Single-residue edits to a minibinder against a DUF7344 domain-containing protein

Target sequence: MTQPTQDGTRPYLGKEHLTESEYHGVLAAERRRITLRILAELTETVELNDLATIVSKREDKGVDPEHIALTLHHTHLPKMSDIGVINYDPDTTRVELHP

Starting binder, 93 residues: NKELSKEEKKLFEDYFKIYWEKHKERTKALIKRQGISISLLEEIRKRSYELVLEVLKNNPEILEKAKSPGGYETFEDVAGEVLISVILEIKNQ

Folding the sequences together gives this model.
């Protein structure tokens, strides 16, 4: 049986009961959506580690900001930059919405 | 029964080769920043591939998405999450 998630982004009953492997797969797309929302709320560039801290609090899953920062750096920000929704400088680790 | 079929193993082996070629330079830069010896790159690759397969075996919904047309996108997301987990494990050893 399936049921809707509380925020519409978690398709499974008992979100906190996801296995670690299910957690990795489900969170990737959600993290990108949360990140875009945070960047839209900010009016200036933000540093990667500051962004990861905000994302960690917004996700509210107890995931260490260091883990989030590395996934943002390695996977999410490059994907978002490639499609033109953000500018990400991997050397300075500065992020901003693309104008 | 959790084993992947021959067809699934072939697909994901091919997907991981694509993934690694695309991401290996970024991975090298990342492990250098984390203070990890570049000599561990092959261990990181092997452990990441093994863990990706375990994730897919244990998660039927994710497995079906990764097998579907355009499934490389799902595979890449899983591989990226796994890669970071492996790197952090090695960093903390």
């Amino acid at each position: 049986m399936t049921q809707p998630t509380q925020d519409g982004t978690r398709p499974y009953l008992g979100k906190e009961h996801l296995t670690e492997s299910e957690y990795h797969g489900v969170l990737a797309a959600e993290r990108r959506r949360i990140t875009l929302r945070i960047l839209a709320e900010l009016t200036e560039t933000v540093e990667l580690n500051d962004l990861a801290t905000i994302v960690s609090k917004r996700e509210d899953k107890g995931v260490d900001p260091e883990h989030i920062a590395l996934t943002l750096h390695h996977t999410h920000l490059p994907k978002m930059s490639d499609i033109g929704v953000i500018n990400y400088d991997p050397d300075t680790t500065r992020v901003e919405l693309h104008p | 029964n959790k084993e992947l079929s021959k067809e699934e193993k072939k697909l994901f082996e091919d997907y991981f080769k694509i993934y690694w070629e695309k991401h290996k330079e970024r991975t090298k830069a990342l492990i250098k920043r984390q203070g990890i010896s570049i000599s561990l790159l092959e261990e990181i690759r092997k452990r990441s591939y093994e863990l990706v397969l375990e994730v897919l075996k244990n998660n039927p919904e994710i497995l079906e998405k990764a097998k579907s047309p355009g499934g490389y996108e799902t595979f890449e997301d899983v591989a990226g999450e796994v890669l970071i987990s492996v790197i952090l494990e090695i960093k903390n050893q």

The site is mainly helical. It includes a basic patch formed by target Arg31, Arg32 and Lys79, and a histidine-rich stretch containing target His67, Leu70, Thr71, His73 and His74, with the acidic Glu66 at its edge. The starting binder meets this surface with its first and fourth helices. All structures and binding effects described here are calculated, and none has been measured. Each mutant is compared with the reference, the best design up to that point, which is initially the starting binder.

The first mutant carries p.Glu76Lys. Binder Glu76, in the fourth helix, lies against target Lys79 and forms a salt bridge with it. Predicted affinity falls sharply, and the mutant cannot be placed reliably on the target. Reversing the charge probably turns an attraction into repulsion between lysines.

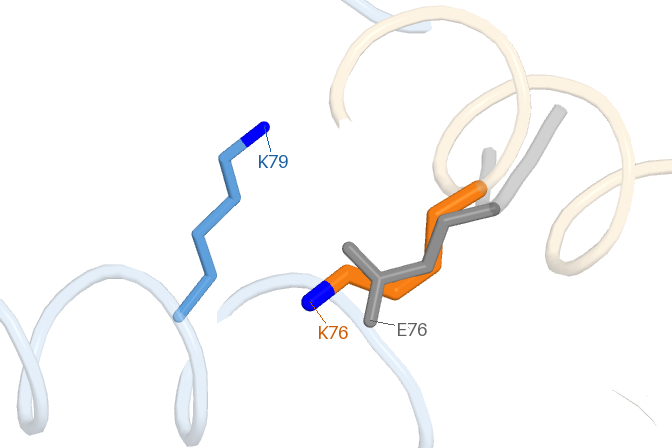
The p.Glu76Lys edit beside target Lys79, with the old side chain in gray, the new one in orange and the target in blue. In every panel, a dashed line is a polar contact in that particular model; the text counts only contacts that most of the models share.

The edit p.Leu83Val shortens a fourth-helix side chain that rests on target His74. Predicted affinity is essentially unchanged, and the reference stays. Valine only grazes His74, and the binder shifts: its Arg26 loses a hydrogen bond to the His74 backbone, while its Glu73 gains a backbone hydrogen bond with target Lys79 and its Glu81 meets target Thr71. These gains and losses may cancel.

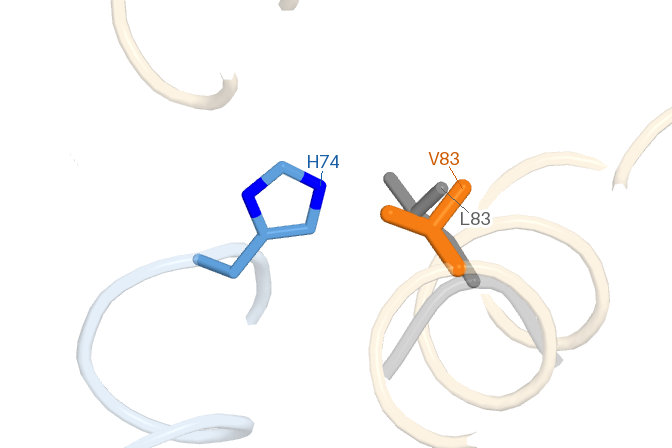
The p.Leu83Val edit, shown with target His74.

With p.Glu76Leu, an uncharged side chain replaces the salt-bridge partner of target Lys79. This mutant is a much poorer predicted binder. Leucine scarcely reaches Lys79, and although binder Leu30 now contacts target His74, binder Arg26 leaves target Pro78. Since no positive charge is introduced, losing the carboxylate appears to be costly in itself.

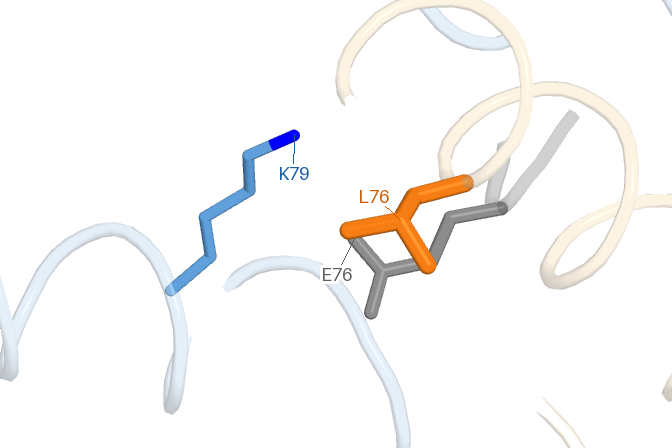
The p.Glu76Leu edit, shown with target Lys79.

Further along the fourth helix, p.Lys91Tyr replaces a lysine that forms a salt bridge with target Glu66. Predicted affinity falls. Tyrosine finds no lasting partner and the binder moves, giving up hydrogen bonds from its Arg26 and Arg33 to target His74 and His73, respectively, and the contact of its Leu88 with target His67. The ion pair may help hold this end of the helix in place.

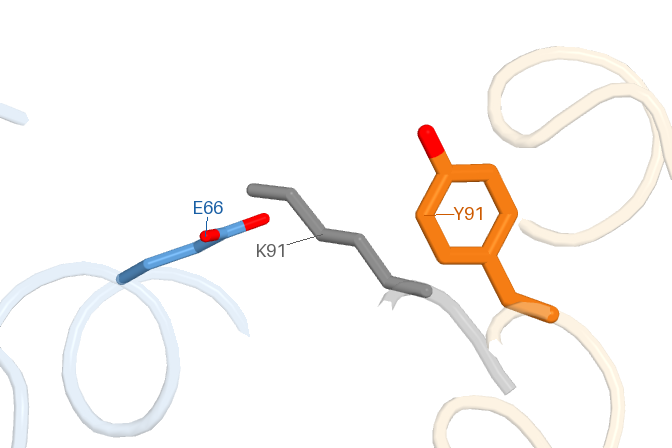
The p.Lys91Tyr edit, shown with target Glu66.

The mutant p.Glu76His puts an imidazole in place of the carboxylate paired with target Lys79. The result is a steep fall in predicted affinity, with no dependable model of the complex. Histidine can form hydrogen bonds but is normally neutral or positive. Taken with lysine and leucine, it suggests that this position needs a negative charge and that polarity alone is insufficient.

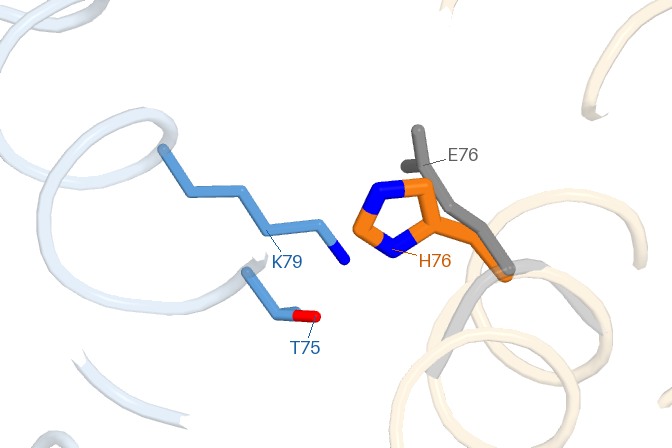
The p.Glu76His edit laid onto the reference pose, with target Thr75 and Lys79.

In p.Ile84His, the edited residue is a fourth-helix isoleucine nestled among target His67, Leu70, Thr71 and His74. The mutant is a far poorer predicted binder, and no convincing bound arrangement emerges. A flat, polar ring probably fits badly into a space that suits a branched hydrocarbon, and it may be costly to bury.

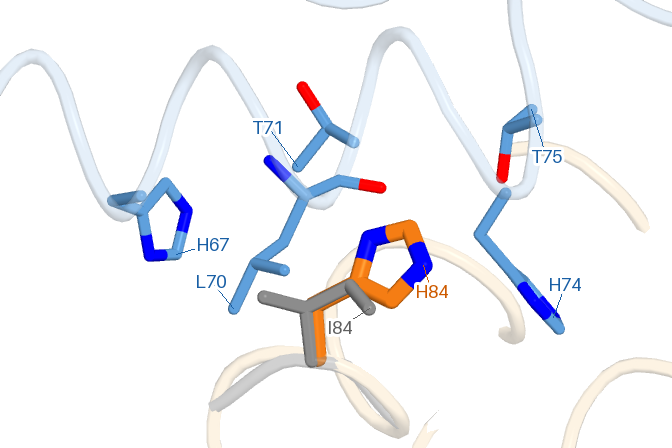
The p.Ile84His edit laid onto the reference pose, with target His67, Leu70, Thr71, His74 and Thr75.

The edit p.Lys91Gly removes the side chain that pairs with target Glu66. Here predicted affinity falls. Glycine makes no persistent target contact, and the binder changes position. Because a bulky ring and an absent side chain both fare worse than lysine, the lost salt bridge is the simplest shared explanation, although glycine may also loosen the helix.

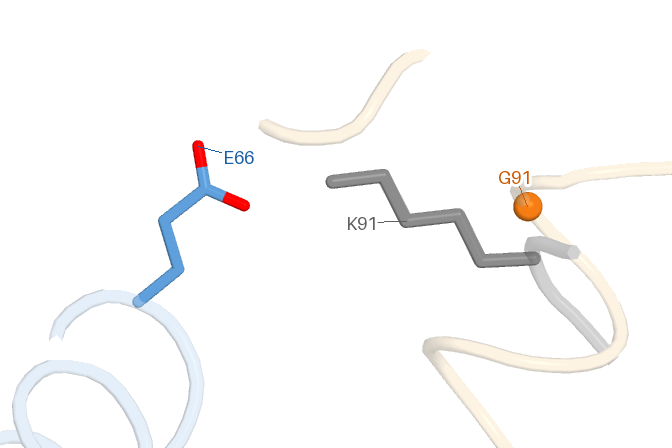
The p.Lys91Gly edit, shown with target Glu66.

Binder Asp77, changed by p.Asp77Gly, sits against target Ala28 and forms salt bridges with target Arg32 and Lys79. Predicted affinity drops greatly, and the binder's placement becomes uncertain. Glycine offers neither charge nor side-chain packing, so the basic patch presumably loses a central partner. Added flexibility in the fourth helix could contribute.

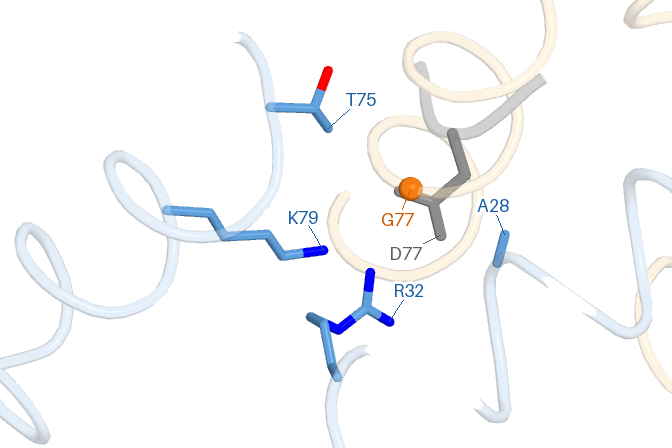
The p.Asp77Gly edit, shown with target Ala28, Arg32, Thr75 and Lys79.

In the third helix, p.Glu61Phe replaces a glutamate with no consistent target contact. Predicted affinity stays about level, so the edit is not kept. The binder shifts, and the new ring lies against Pro11 near the target's N terminus. Aromatic rings often pair well with proline, but this peripheral contact seems to add little.

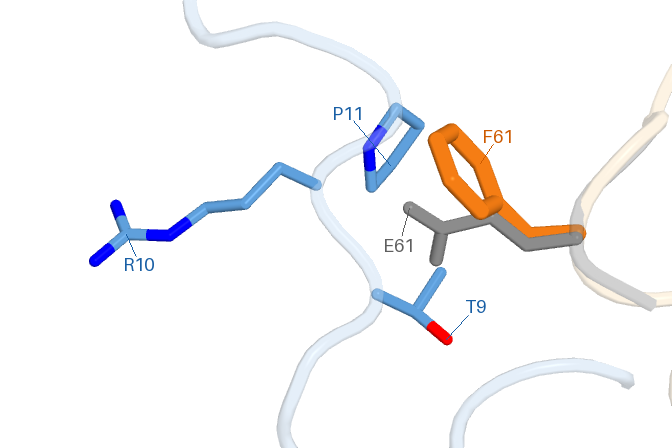
The p.Glu61Phe edit, with the old binder laid onto the new pose beside target Thr9, Arg10 and Pro11.

The mutant p.Arg33Asp alters a first-helix arginine that lies along target His73 and hydrogen bonds to it. It is a poorer predicted binder. Aspartate makes no stable contact, and in the shifted complex binder Glu76 no longer packs against target Lys79, though binder Glu73 gains a backbone hydrogen bond with that lysine. The short acid probably cannot reproduce the reach of arginine.

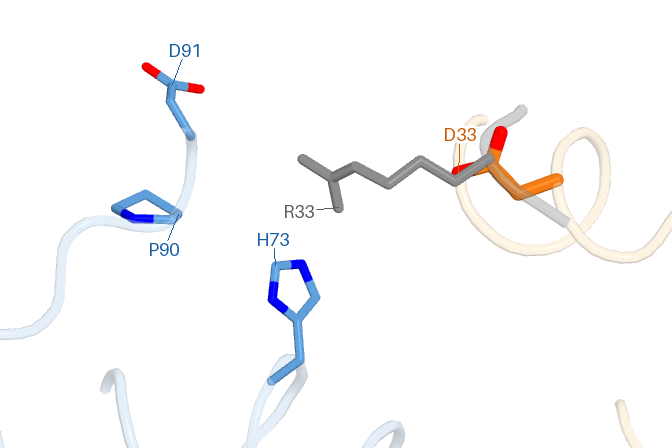
The p.Arg33Asp edit, shown with target His73, Pro90 and Asp91.

Also in the first helix, p.Arg26Tyr replaces an arginine that hydrogen bonds to the backbone of target His74 and touches both that residue and target Pro78. Predicted affinity falls a long way, leaving no trustworthy binding geometry. One possibility is that the large, rigid ring cannot be accommodated where the flexible arginine fits.

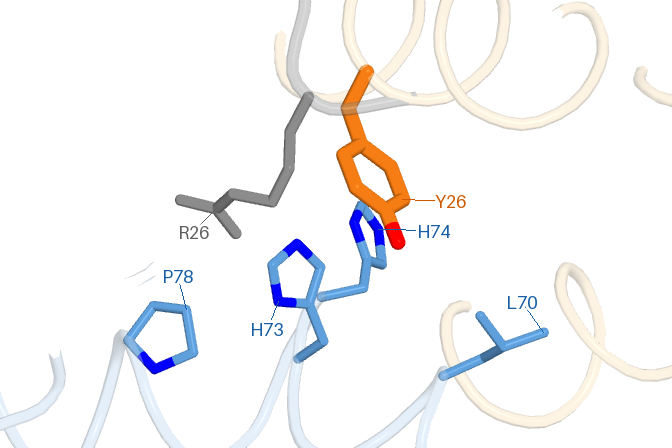
The p.Arg26Tyr edit, shown with target Leu70, His73, His74 and Pro78.

With p.Asp77Met, a flexible nonpolar chain replaces the acid that touches target Ala28 and pairs with target Arg32 and Lys79. This is a much poorer predicted binder, whose position on the target is unresolved. Methionine has bulk and favors helices, yet it shares the outcome of glycine, which points to the missing negative charge as the likely common cause.

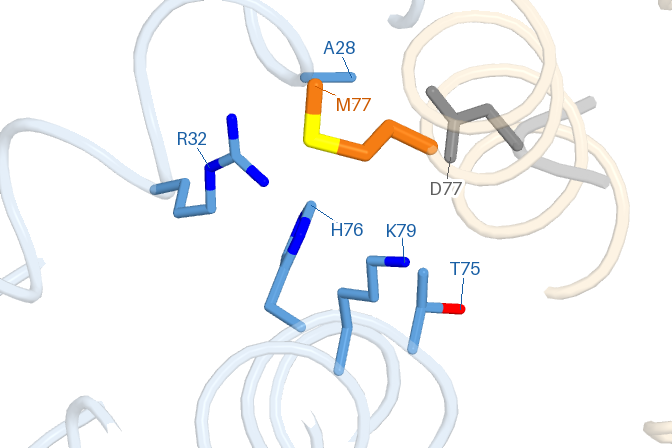
The p.Asp77Met edit, shown with target Ala28, Arg32, Thr75, His76 and Lys79.

The edit p.Thr74Asn changes a fourth-helix threonine that has no regular contact with the target. Predicted affinity rises, and this mutant becomes the reference. Asparagine has no regular contact either, but the binder settles differently on the site. Direct contacts do not explain the gain, which may arise indirectly from the positioning of the helix.

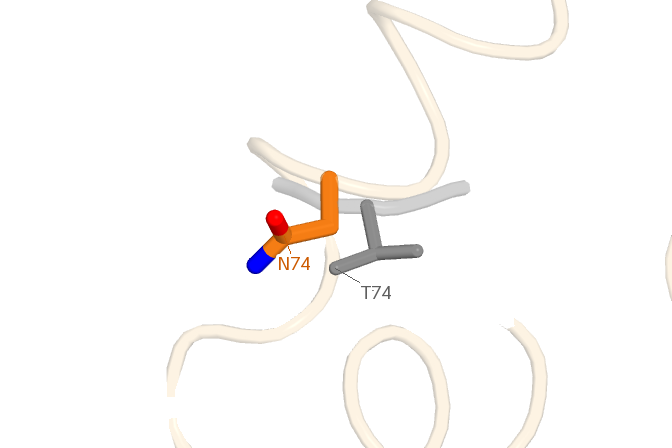
The p.Thr74Asn edit, with no target residue near enough to be drawn.

On that background, p.Asn59Asp alters a binder loop residue that, in the current reference, touches target Ser21 and hydrogen bonds to it. The mutant is a better predicted binder, and the reference now carries p.Asn59Asp/p.Thr74Asn. The binder moves again, and aspartate holds no steady contact with the target. The hydrogen bond to Ser21 thus appears dispensable, but the contacts leave the improvement unexplained.

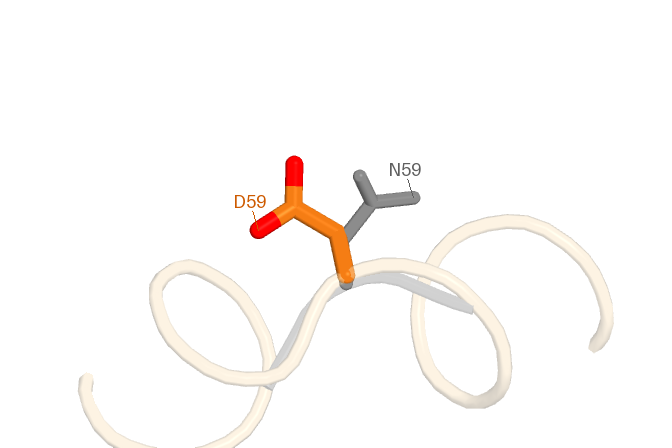
The p.Asn59Asp edit, with the old binder laid onto the new pose and no target residue within drawing range.

In this reference, the arginine replaced by p.Arg33Tyr only brushes target His73 and Pro90. Predicted affinity falls markedly. Tyrosine does not engage the target, the binder shifts, and its Glu81 picks up a contact with target Thr71. Such faint original contacts hardly account for so large a loss. As with aspartate on the earlier background, removing the long, positive side chain may disturb how the first helix sits.

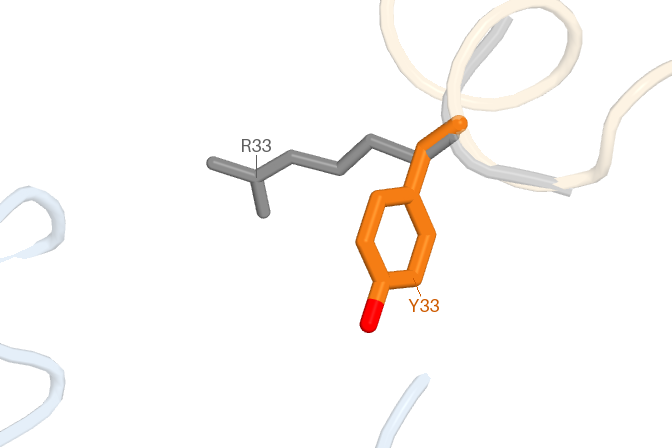
The p.Arg33Tyr edit, with the old binder laid onto the new pose and no target residue close enough to show.

The edit p.Ile84Val trims the isoleucine that now rests on target His67, Leu70 and Thr71. There is no appreciable change in predicted affinity, and the reference is retained. Valine keeps the same partners, while a shift brings binder Gln34 against target Leu70. Set beside the histidine mutant, this suggests that branched, nonpolar character matters more here than exact length.

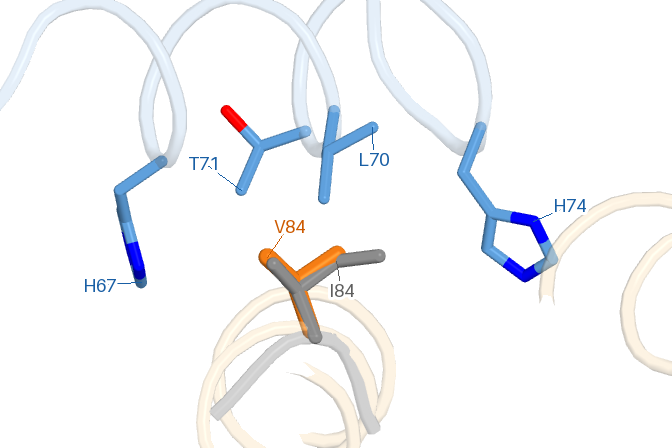
The p.Ile84Val edit, shown with target His67, Leu70, Thr71 and His74.

Binder Glu73, the fourth-helix residue changed by p.Glu73Met, forms both a salt bridge and a backbone hydrogen bond with target Lys79. The mutant is a poorer predicted binder. Methionine preserves the backbone bond and lies against target Val26 and Lys79, but this new packing apparently does not make up for the lost ion pair.

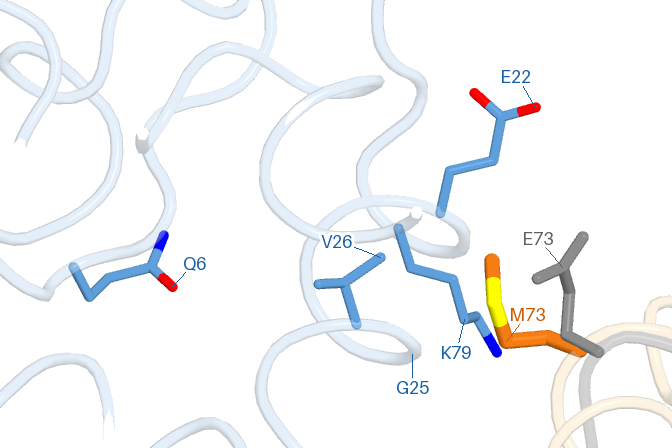
The p.Glu73Met edit, shown with target Gln6, Glu22, Gly25, Val26 and Lys79.

The mutant p.Glu73Lys reverses the charge of the same glutamate, which is bonded to target Lys79 through its side chain and through the backbone. Predicted affinity falls steeply. Only the backbone hydrogen bond survives at this position, and as the binder shifts, its Arg26 leaves target Pro78 and its Leu88 meets target Glu66. The larger penalty than with methionine is consistent with repulsion added to the loss of a salt bridge.

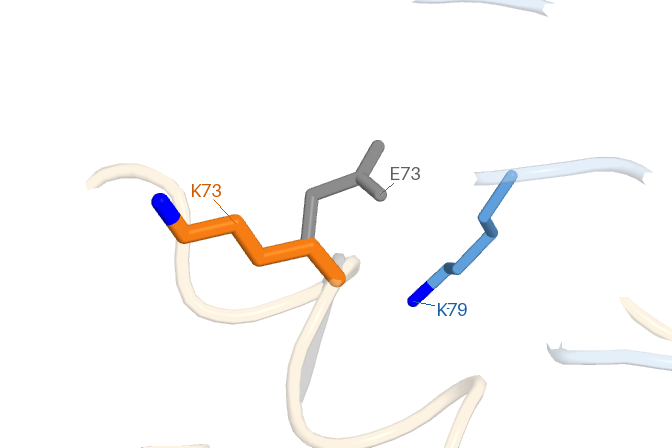
The p.Glu73Lys edit, with the old binder laid onto the new pose beside target Lys79.

The edit p.Arg26Pro replaces the first-helix arginine that contacts target His74 and Pro78 and hydrogen bonds to the His74 backbone. Predicted affinity rises, and the edit joins the reference. Proline makes only glancing contact with His74. The binder repositions, losing a hydrogen bond from its Tyr19 to target His74 while bringing its Gln34 onto target Leu70 and its Leu88 onto target Glu66. Proline tends to bend helices and may allow a better fit, whereas tyrosine, tried on the starting background, adds bulk. If so, the shape of this region matters more than the arginine's hydrogen bond.

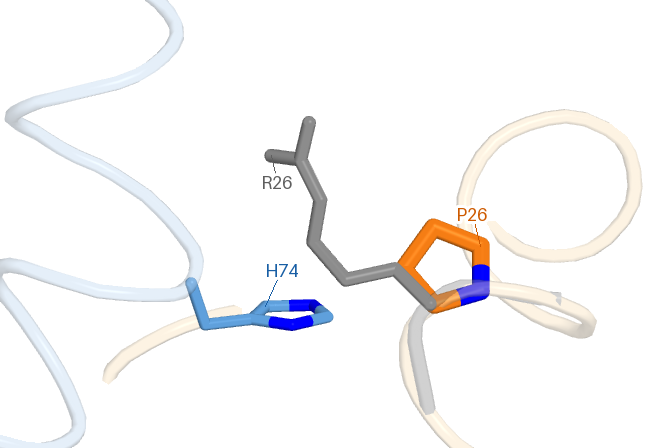
The p.Arg26Pro edit, with the old binder laid onto the new pose beside target His74.

The best design overall is p.Arg26Pro/p.Asn59Asp/p.Thr74Asn, a far better predicted binder than the starting design, with a confidently modelled interface.

Final sequence: NKELSKEEKKLFEDYFKIYWEKHKEPTKALIKRQGISISLLEEIRKRSYELVLEVLKNDPEILEKAKSPGGYENFEDVAGEVLISVILEIKNQ

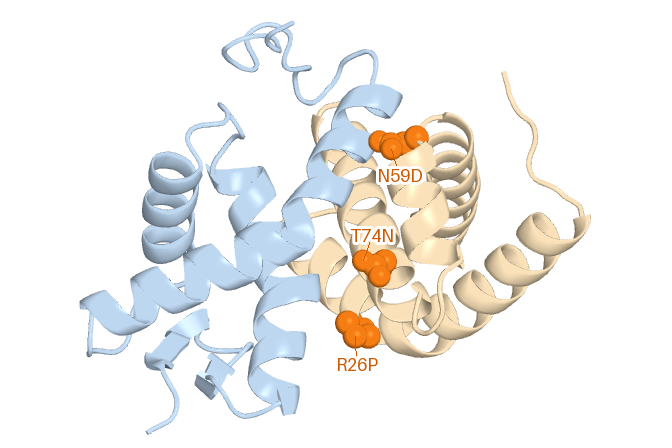
The whole final complex, with the target in pale blue, the binder in pale orange and the side chains that differ from the start as orange spheres.

In this model the fourth helix retains its salt bridges, and binder His23 touches and hydrogen bonds to target His74. Binder Val55 lies against target Ser21, and binder Ile62 and Asp59 against target Glu22. The last of these contacts brings like charges together, so it offers no obvious reason for the benefit of aspartate. Each retained edit comes with a shift of the binder, and their effects may be largely indirect.

The predictions favor a binder whose fourth helix presents acids to the target's basic patch: glutamates at binder positions 73 and 76 for target Lys79, and aspartate at 77 for target Arg32 and Lys79. Every neutral or positive replacement tried at these positions lowers predicted affinity. Binder position 84 favors a branched nonpolar residue, isoleucine or valine, against target His67, Leu70 and Thr71, and position 83 accepts leucine or valine beside target His74. Lysine is preferred at binder position 91, opposite target Glu66. Binder Glu81, paired with target Arg31 and His67, and binder Leu88, against target Glu66, His67 and Leu70, complete this face but remain untested by edits.

Elsewhere on the binder, the predictions favor proline at 26, arginine at 33, aspartate at 59 and asparagine at 74, choices that may depend on this scaffold. They argue against tyrosine at 26, tyrosine or aspartate at 33, histidine at 84, and giving up the charged side chains that face target Arg32, Glu66 and Lys79.